Designing an antibody Fv against a C40 family peptidase

How can a binder suit a surface that mixes tyrosine and histidine rings, small serines and alanines, and charges of both signs? It has to cover the nonpolar parts while supplying partners for any polar groups it cuts off from water. That is the problem posed by this site on a C40 family peptidase from Bacillota.

The target sequence, possibly one domain of the protein: MGVPYVWGGTAPDGWDCSGYTQYVMKENGITIPRTAVEQYNTGTAVNKTDLKAGDLVFFTTYKPGASHVGFYMGDGKFIHASSAAKEVTINSLSEDYYTQHYIGARRYIQ

The starting Fv: VH: EVKLVESGEGLVKPGGSLKLSCAASGFTFSSYAMSWVRQTPEKRLDWVAYIRKSGNGAYYADTVKGRFTISRDNARNTLYLQMSSLKSEDTAMYYCTRNYILADGSYFDVWGTGTTVTVSS VL: DIVMTQSQKFMSTSVGDRVSVTCKASQNVDEAVAWYQQKSGQSPKVVIYSASYRFSGVPDRFTGSGSGTDFTLTISNVQSEDLAEYFCHQSKEDPETFGGGTKLEIK

All structures and outcomes here are computed rather than measured, with each substitution judged by how a structure prediction model scores the interface. HC and LC mark the binder's heavy and light chains, each numbered sequentially. Every variant is compared with the parent sequence, the best design up to that point.

What does HC Y50P do in CDR-H2? It is predicted to be harmful and is dropped. Neither the starting design nor this variant can be placed on the target with confidence, so contacts cannot explain the result. Proline removes an aromatic ring and a backbone NH, and it may distort the strand leading into the loop.

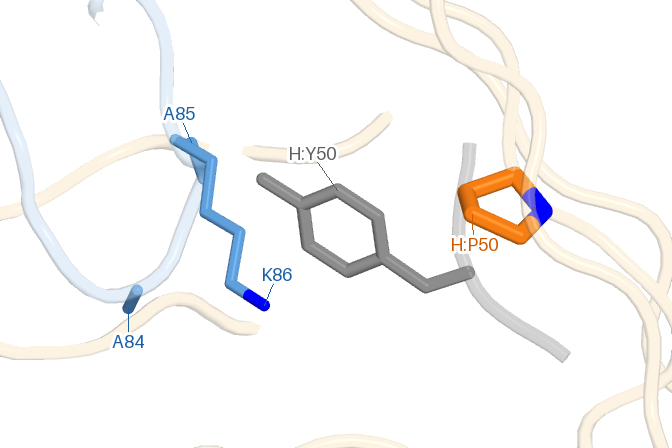
HC Y50P is shown with target A84, A85 and K86, with the old side chain gray, the new one orange and target residues blue. Here and below, any dashes link polar atoms that lie close in one sampled model; the description keeps to bonds found in a majority of the models.

How does HC Y100M fare in CDR-H3? Computed binding goes down, and tyrosine stays. Methionine offers a flexible, nonpolar chain in place of a ring with a hydroxyl. The loss of either feature could matter, but the binding geometry is uncertain for both sequences.

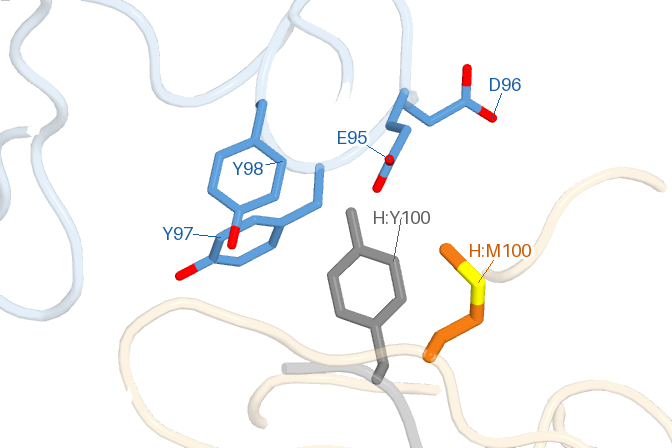
HC Y100M is shown with target E95, D96, Y97 and Y98.

What follows from HC L102Y, further along that loop? The variant is about level with the parent sequence by the score and is not kept. Neither has a reliable placement on the target, so there are no contacts to explain why the larger, aromatic side chain makes so little difference.

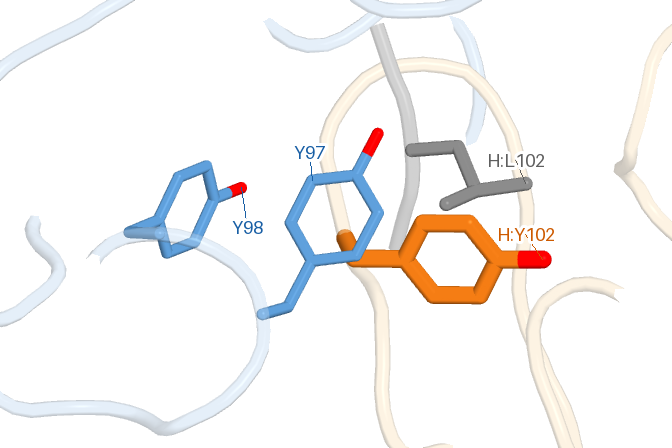
HC L102Y is shown with target Y97 and Y98.

What is the effect of HC A103P, in the middle of CDR-H3? It is predicted to be harmless, with no real gain, so alanine remains. Unlike the parent sequence, the variant does take up a defined position, with proline against target T61, H68, Y97 and Y98. Why that packing brings no advantage is unclear.

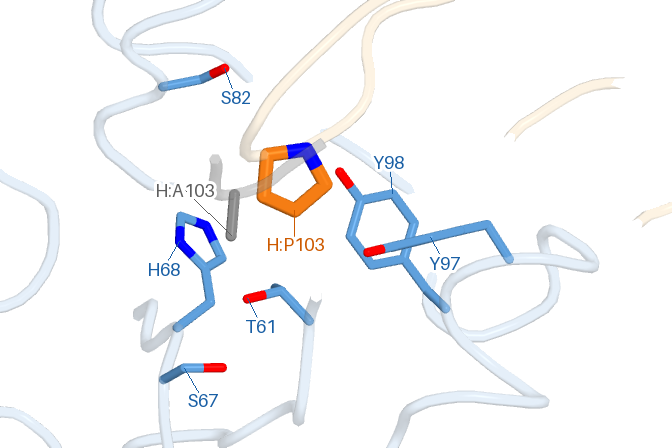
HC A103P is shown with target T61, H68, Y97 and Y98.

What happens with HC I101N, also in CDR-H3? It is predicted to stabilize the complex, and the variant becomes the parent sequence. The isoleucine version has no dependable binding mode, whereas asparagine settles against A85 in a target loop. A small, polar amide may suit the backbone of that loop better than a branched hydrocarbon does, although only packing is seen.

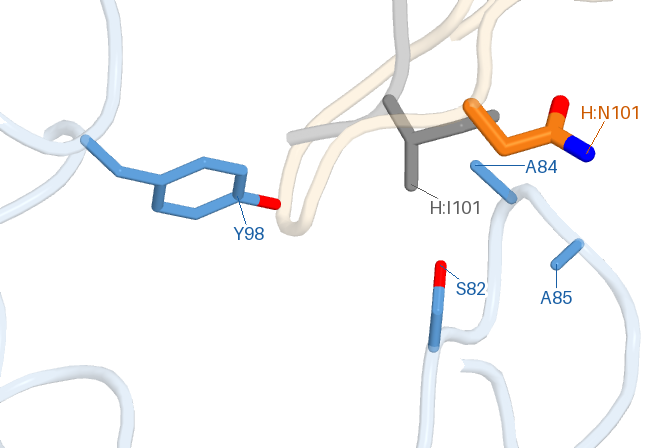
HC I101N is shown with target S82, A84, A85 and Y98.

Does HC S106T, later in CDR-H3, make a difference? Computed binding hardly moves, and serine is retained. Both side chains only graze target A84. Threonine keeps the hydroxyl and adds a methyl group, which apparently finds little to do at this margin of the interface.

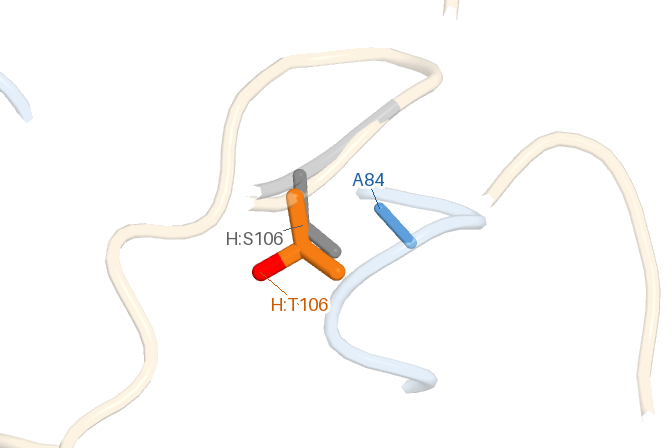
HC S106T is shown with target A84.

How does LC D30I in CDR-L1 compare? It roughly ties with the parent sequence by the score and is set aside. Aspartate and isoleucine both rest against Y62 in a target loop. A hydrocarbon might seem the better partner for a ring, but this contact appears insensitive to the loss of charge.

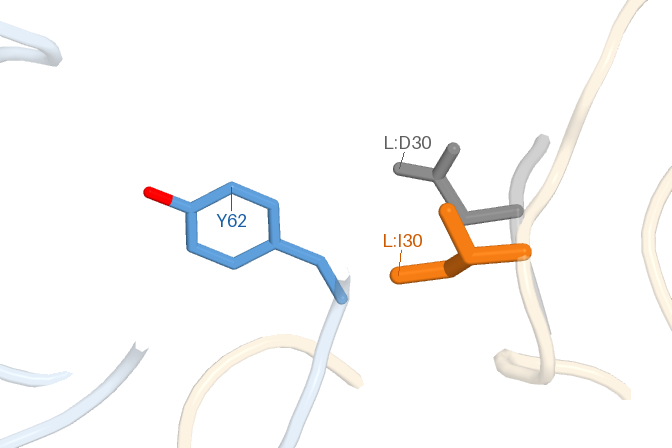
LC D30I is shown with target Y62.

What comes of HC R52K in CDR-H2? The substitution is predicted to be neutral, so arginine stays. Arginine contacts target T10 and E87, forms a salt bridge with target D13 and hydrogen-bonds to the backbone of target K86. Lysine keeps that hydrogen bond and lies against target K86 and E87, but gives up the other two partners, while HC Y50 loses its contact with target K86. The interactions that survive may be the more important ones.

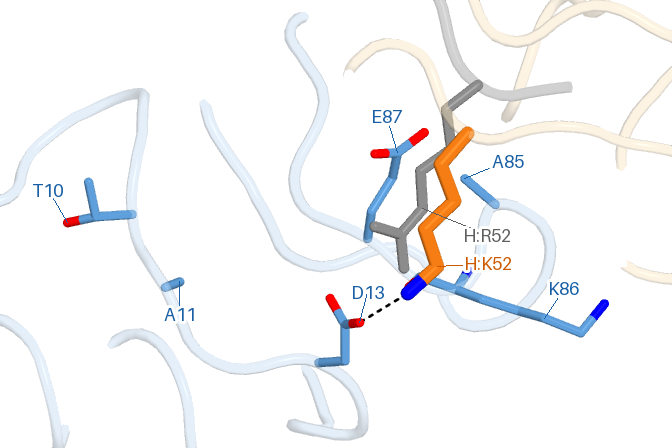
HC R52K is shown with target T10, D13, K86 and E87.

What does LC D94G do in CDR-L3? It is predicted to destabilize the complex and is discarded. Aspartate forms a salt bridge with target K86, and with glycine the Fv no longer has a clear position on the target. Loss of the charge pair is a likely cause, though a more flexible loop could also contribute.

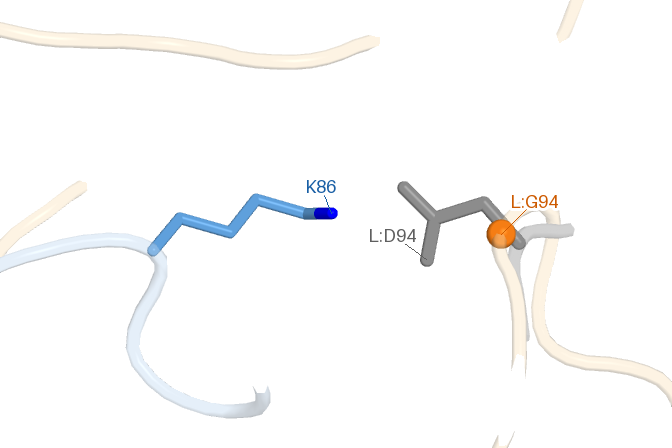
LC D94G is shown with target K86.

How does HC A103D fare in CDR-H3? Computed binding goes up sharply, and the substitution joins HC I101N in the parent sequence. Alanine touches target H68 and hydrogen-bonds through its backbone to target Y98. Aspartate keeps both interactions and adds side-chain hydrogen bonds to target Y97 and Y98. Its backbone also bonds to the backbone of target S83 and A84 and to the side chain of that serine.

Elsewhere, HC K53 gains a salt bridge with target E87, and the HC N101 backbone gains a hydrogen bond to target N91. Tyrosine hydroxyls are good donors for a carboxylate, so a plausible reading is that they anchor the aspartate and help the surrounding loops settle.

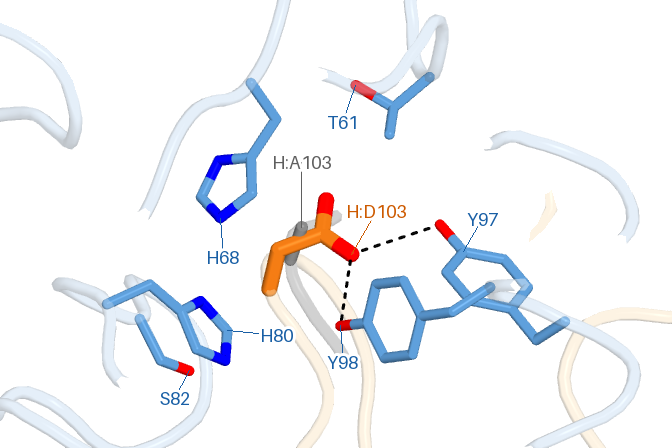
HC A103D is shown with target T61, H68, Y97 and Y98.

What is the result of HC S106M in CDR-H3? It is predicted to be neither helpful nor harmful and is not carried forward. Methionine reaches far enough to pack against target A84, which serine merely brushes. Taken with the threonine variant, this suggests that extra nonpolar bulk here is worth little.

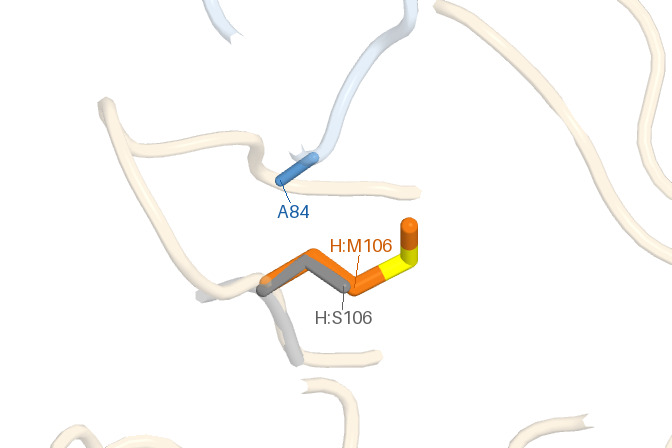
HC S106M is shown with target A84.

What about LC S50L in CDR-L2? Computed binding stays about the same, and serine remains. Both residues lie against target Y97, but with leucine the hydrogen bonds from HC Y100 to target N91 and from HC D103 to target Y97 disappear. Any benefit from a larger nonpolar surface may be offset by those losses.

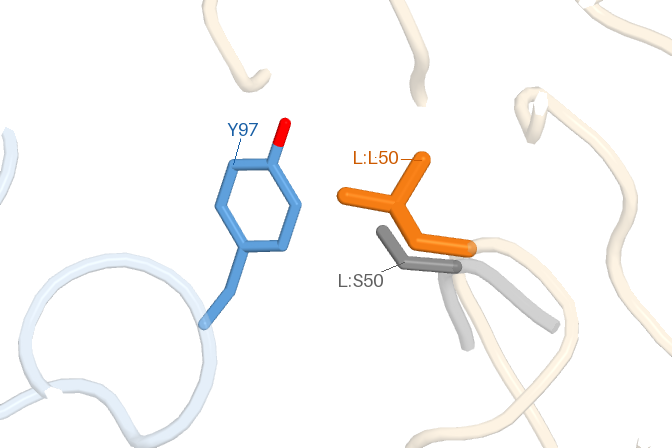
LC S50L is shown with target Y97.

What happens when HC N101I restores the starting residue in CDR-H3? The variant is far inferior by the score, so asparagine is kept. In the parent sequence, asparagine nestles against target A84 and A85 while its backbone hydrogen-bonds to target N91. With isoleucine, the placement of the Fv becomes uncertain again. HC D103 is still present, which suggests that it cannot organize the interface without a suitable residue at HC 101.

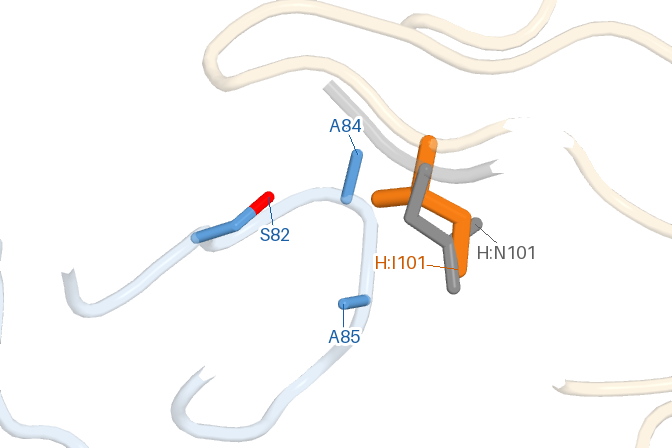
HC N101I is shown with target S82, A84 and A85.

How does HC R52K in CDR-H2 behave with HC D103 in place? It is again predicted to be harmless, and again is not adopted. Both side chains hydrogen-bond to the backbone of target K86 and contact target E87, with lysine also leaning on target K86. Either long, positively charged donor seems able to fill this role.

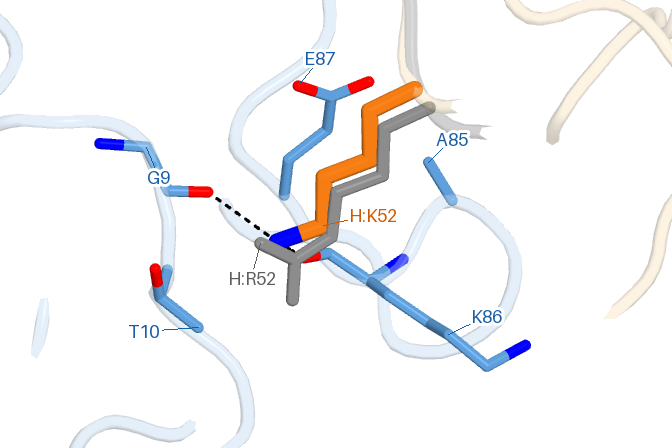
HC R52K is shown with target T10, A85, K86 and E87.

What does LC D30F bring to CDR-L1? The predicted stability of the complex is essentially unchanged, and aspartate stays. In this parent sequence aspartate only skims target Y62, whereas phenylalanine packs against it. Since acidic, aliphatic and aromatic residues perform alike, this contact probably contributes little.

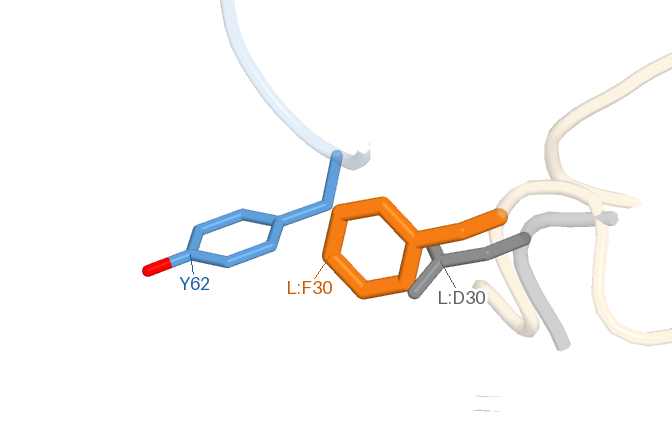
LC D30F is shown with target Y62.

What is the effect of HC Y100H in CDR-H3? The variant is superior by the score and becomes the parent sequence. Tyrosine hydrogen-bonds to target N91 and E95 and packs against the latter, while histidine keeps only the hydrogen bond to target E95. The contacts therefore do not explain the gain. A smaller polar ring may fit more easily while still pairing with the carboxylate, something methionine could not offer in the starting design.

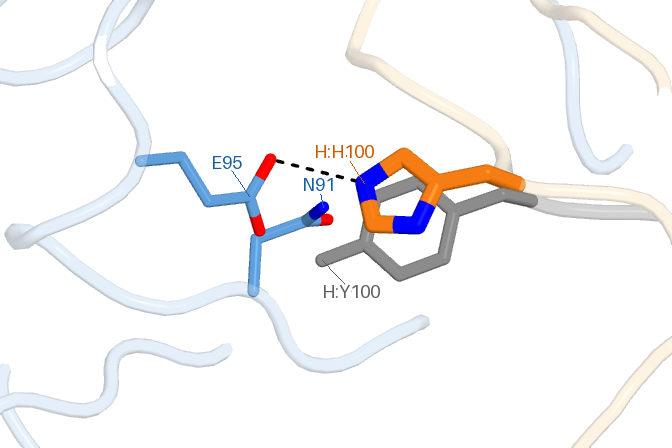
HC Y100H is shown with target N91 and E95.

The best design overall carries HC Y100H+I101N+A103D with an unchanged LC. It is far superior to the starting design by the score, although its interface is predicted with only moderate confidence.

Its sequence: VH: EVKLVESGEGLVKPGGSLKLSCAASGFTFSSYAMSWVRQTPEKRLDWVAYIRKSGNGAYYADTVKGRFTISRDNARNTLYLQMSSLKSEDTAMYYCTRNHNLDDGSYFDVWGTGTTVTVSS VL: DIVMTQSQKFMSTSVGDRVSVTCKASQNVDEAVAWYQQKSGQSPKVVIYSASYRFSGVPDRFTGSGSGTDFTLTISNVQSEDLAEYFCHQSKEDPETFGGGTKLEIK

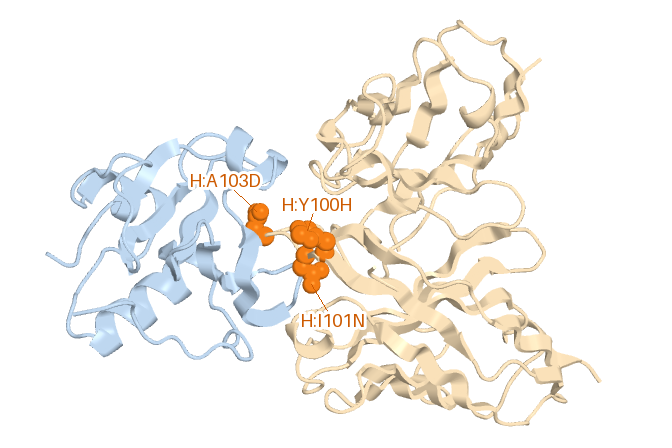
The whole final complex is shown with the target pale blue, the binder pale orange and the side chains that differ from the start as orange spheres.

What, then, does this target want from a binder? The predictions favor a CDR-H3 with compact polar side chains: aspartate at HC 103 to hydrogen-bond with target Y97 and Y98, asparagine at HC 101 against target A84 and A85, and histidine at HC 100 to pair with target E95. Among them, HC L102 covers the two target tyrosines, HC D104 bonds to target S83, and the loop's backbone bonds to target S82, S83, A84 and N91.

Around that core, the models favor complementary charges, with LC D94 facing target K86 and HC K53 facing target E87. Arginine or lysine at HC 52 can bond to the backbone of target K86. Tyrosines complete the modelled interface: HC Y50 on target A85, HC Y59 on target K86, and LC Y53 along the target helix from D96 to H101. The roles of HC K53, HC Y59, HC D104 and LC Y53 rest on contacts alone, since no variant alters them.

The predictions argue against isoleucine at HC 101 and glycine at LC 94 and, at least in the starting design, against proline at HC 50 and methionine at HC 100. Added hydrophobic bulk at HC 106, LC 30 or LC 50 is tolerated but brings no computed gain.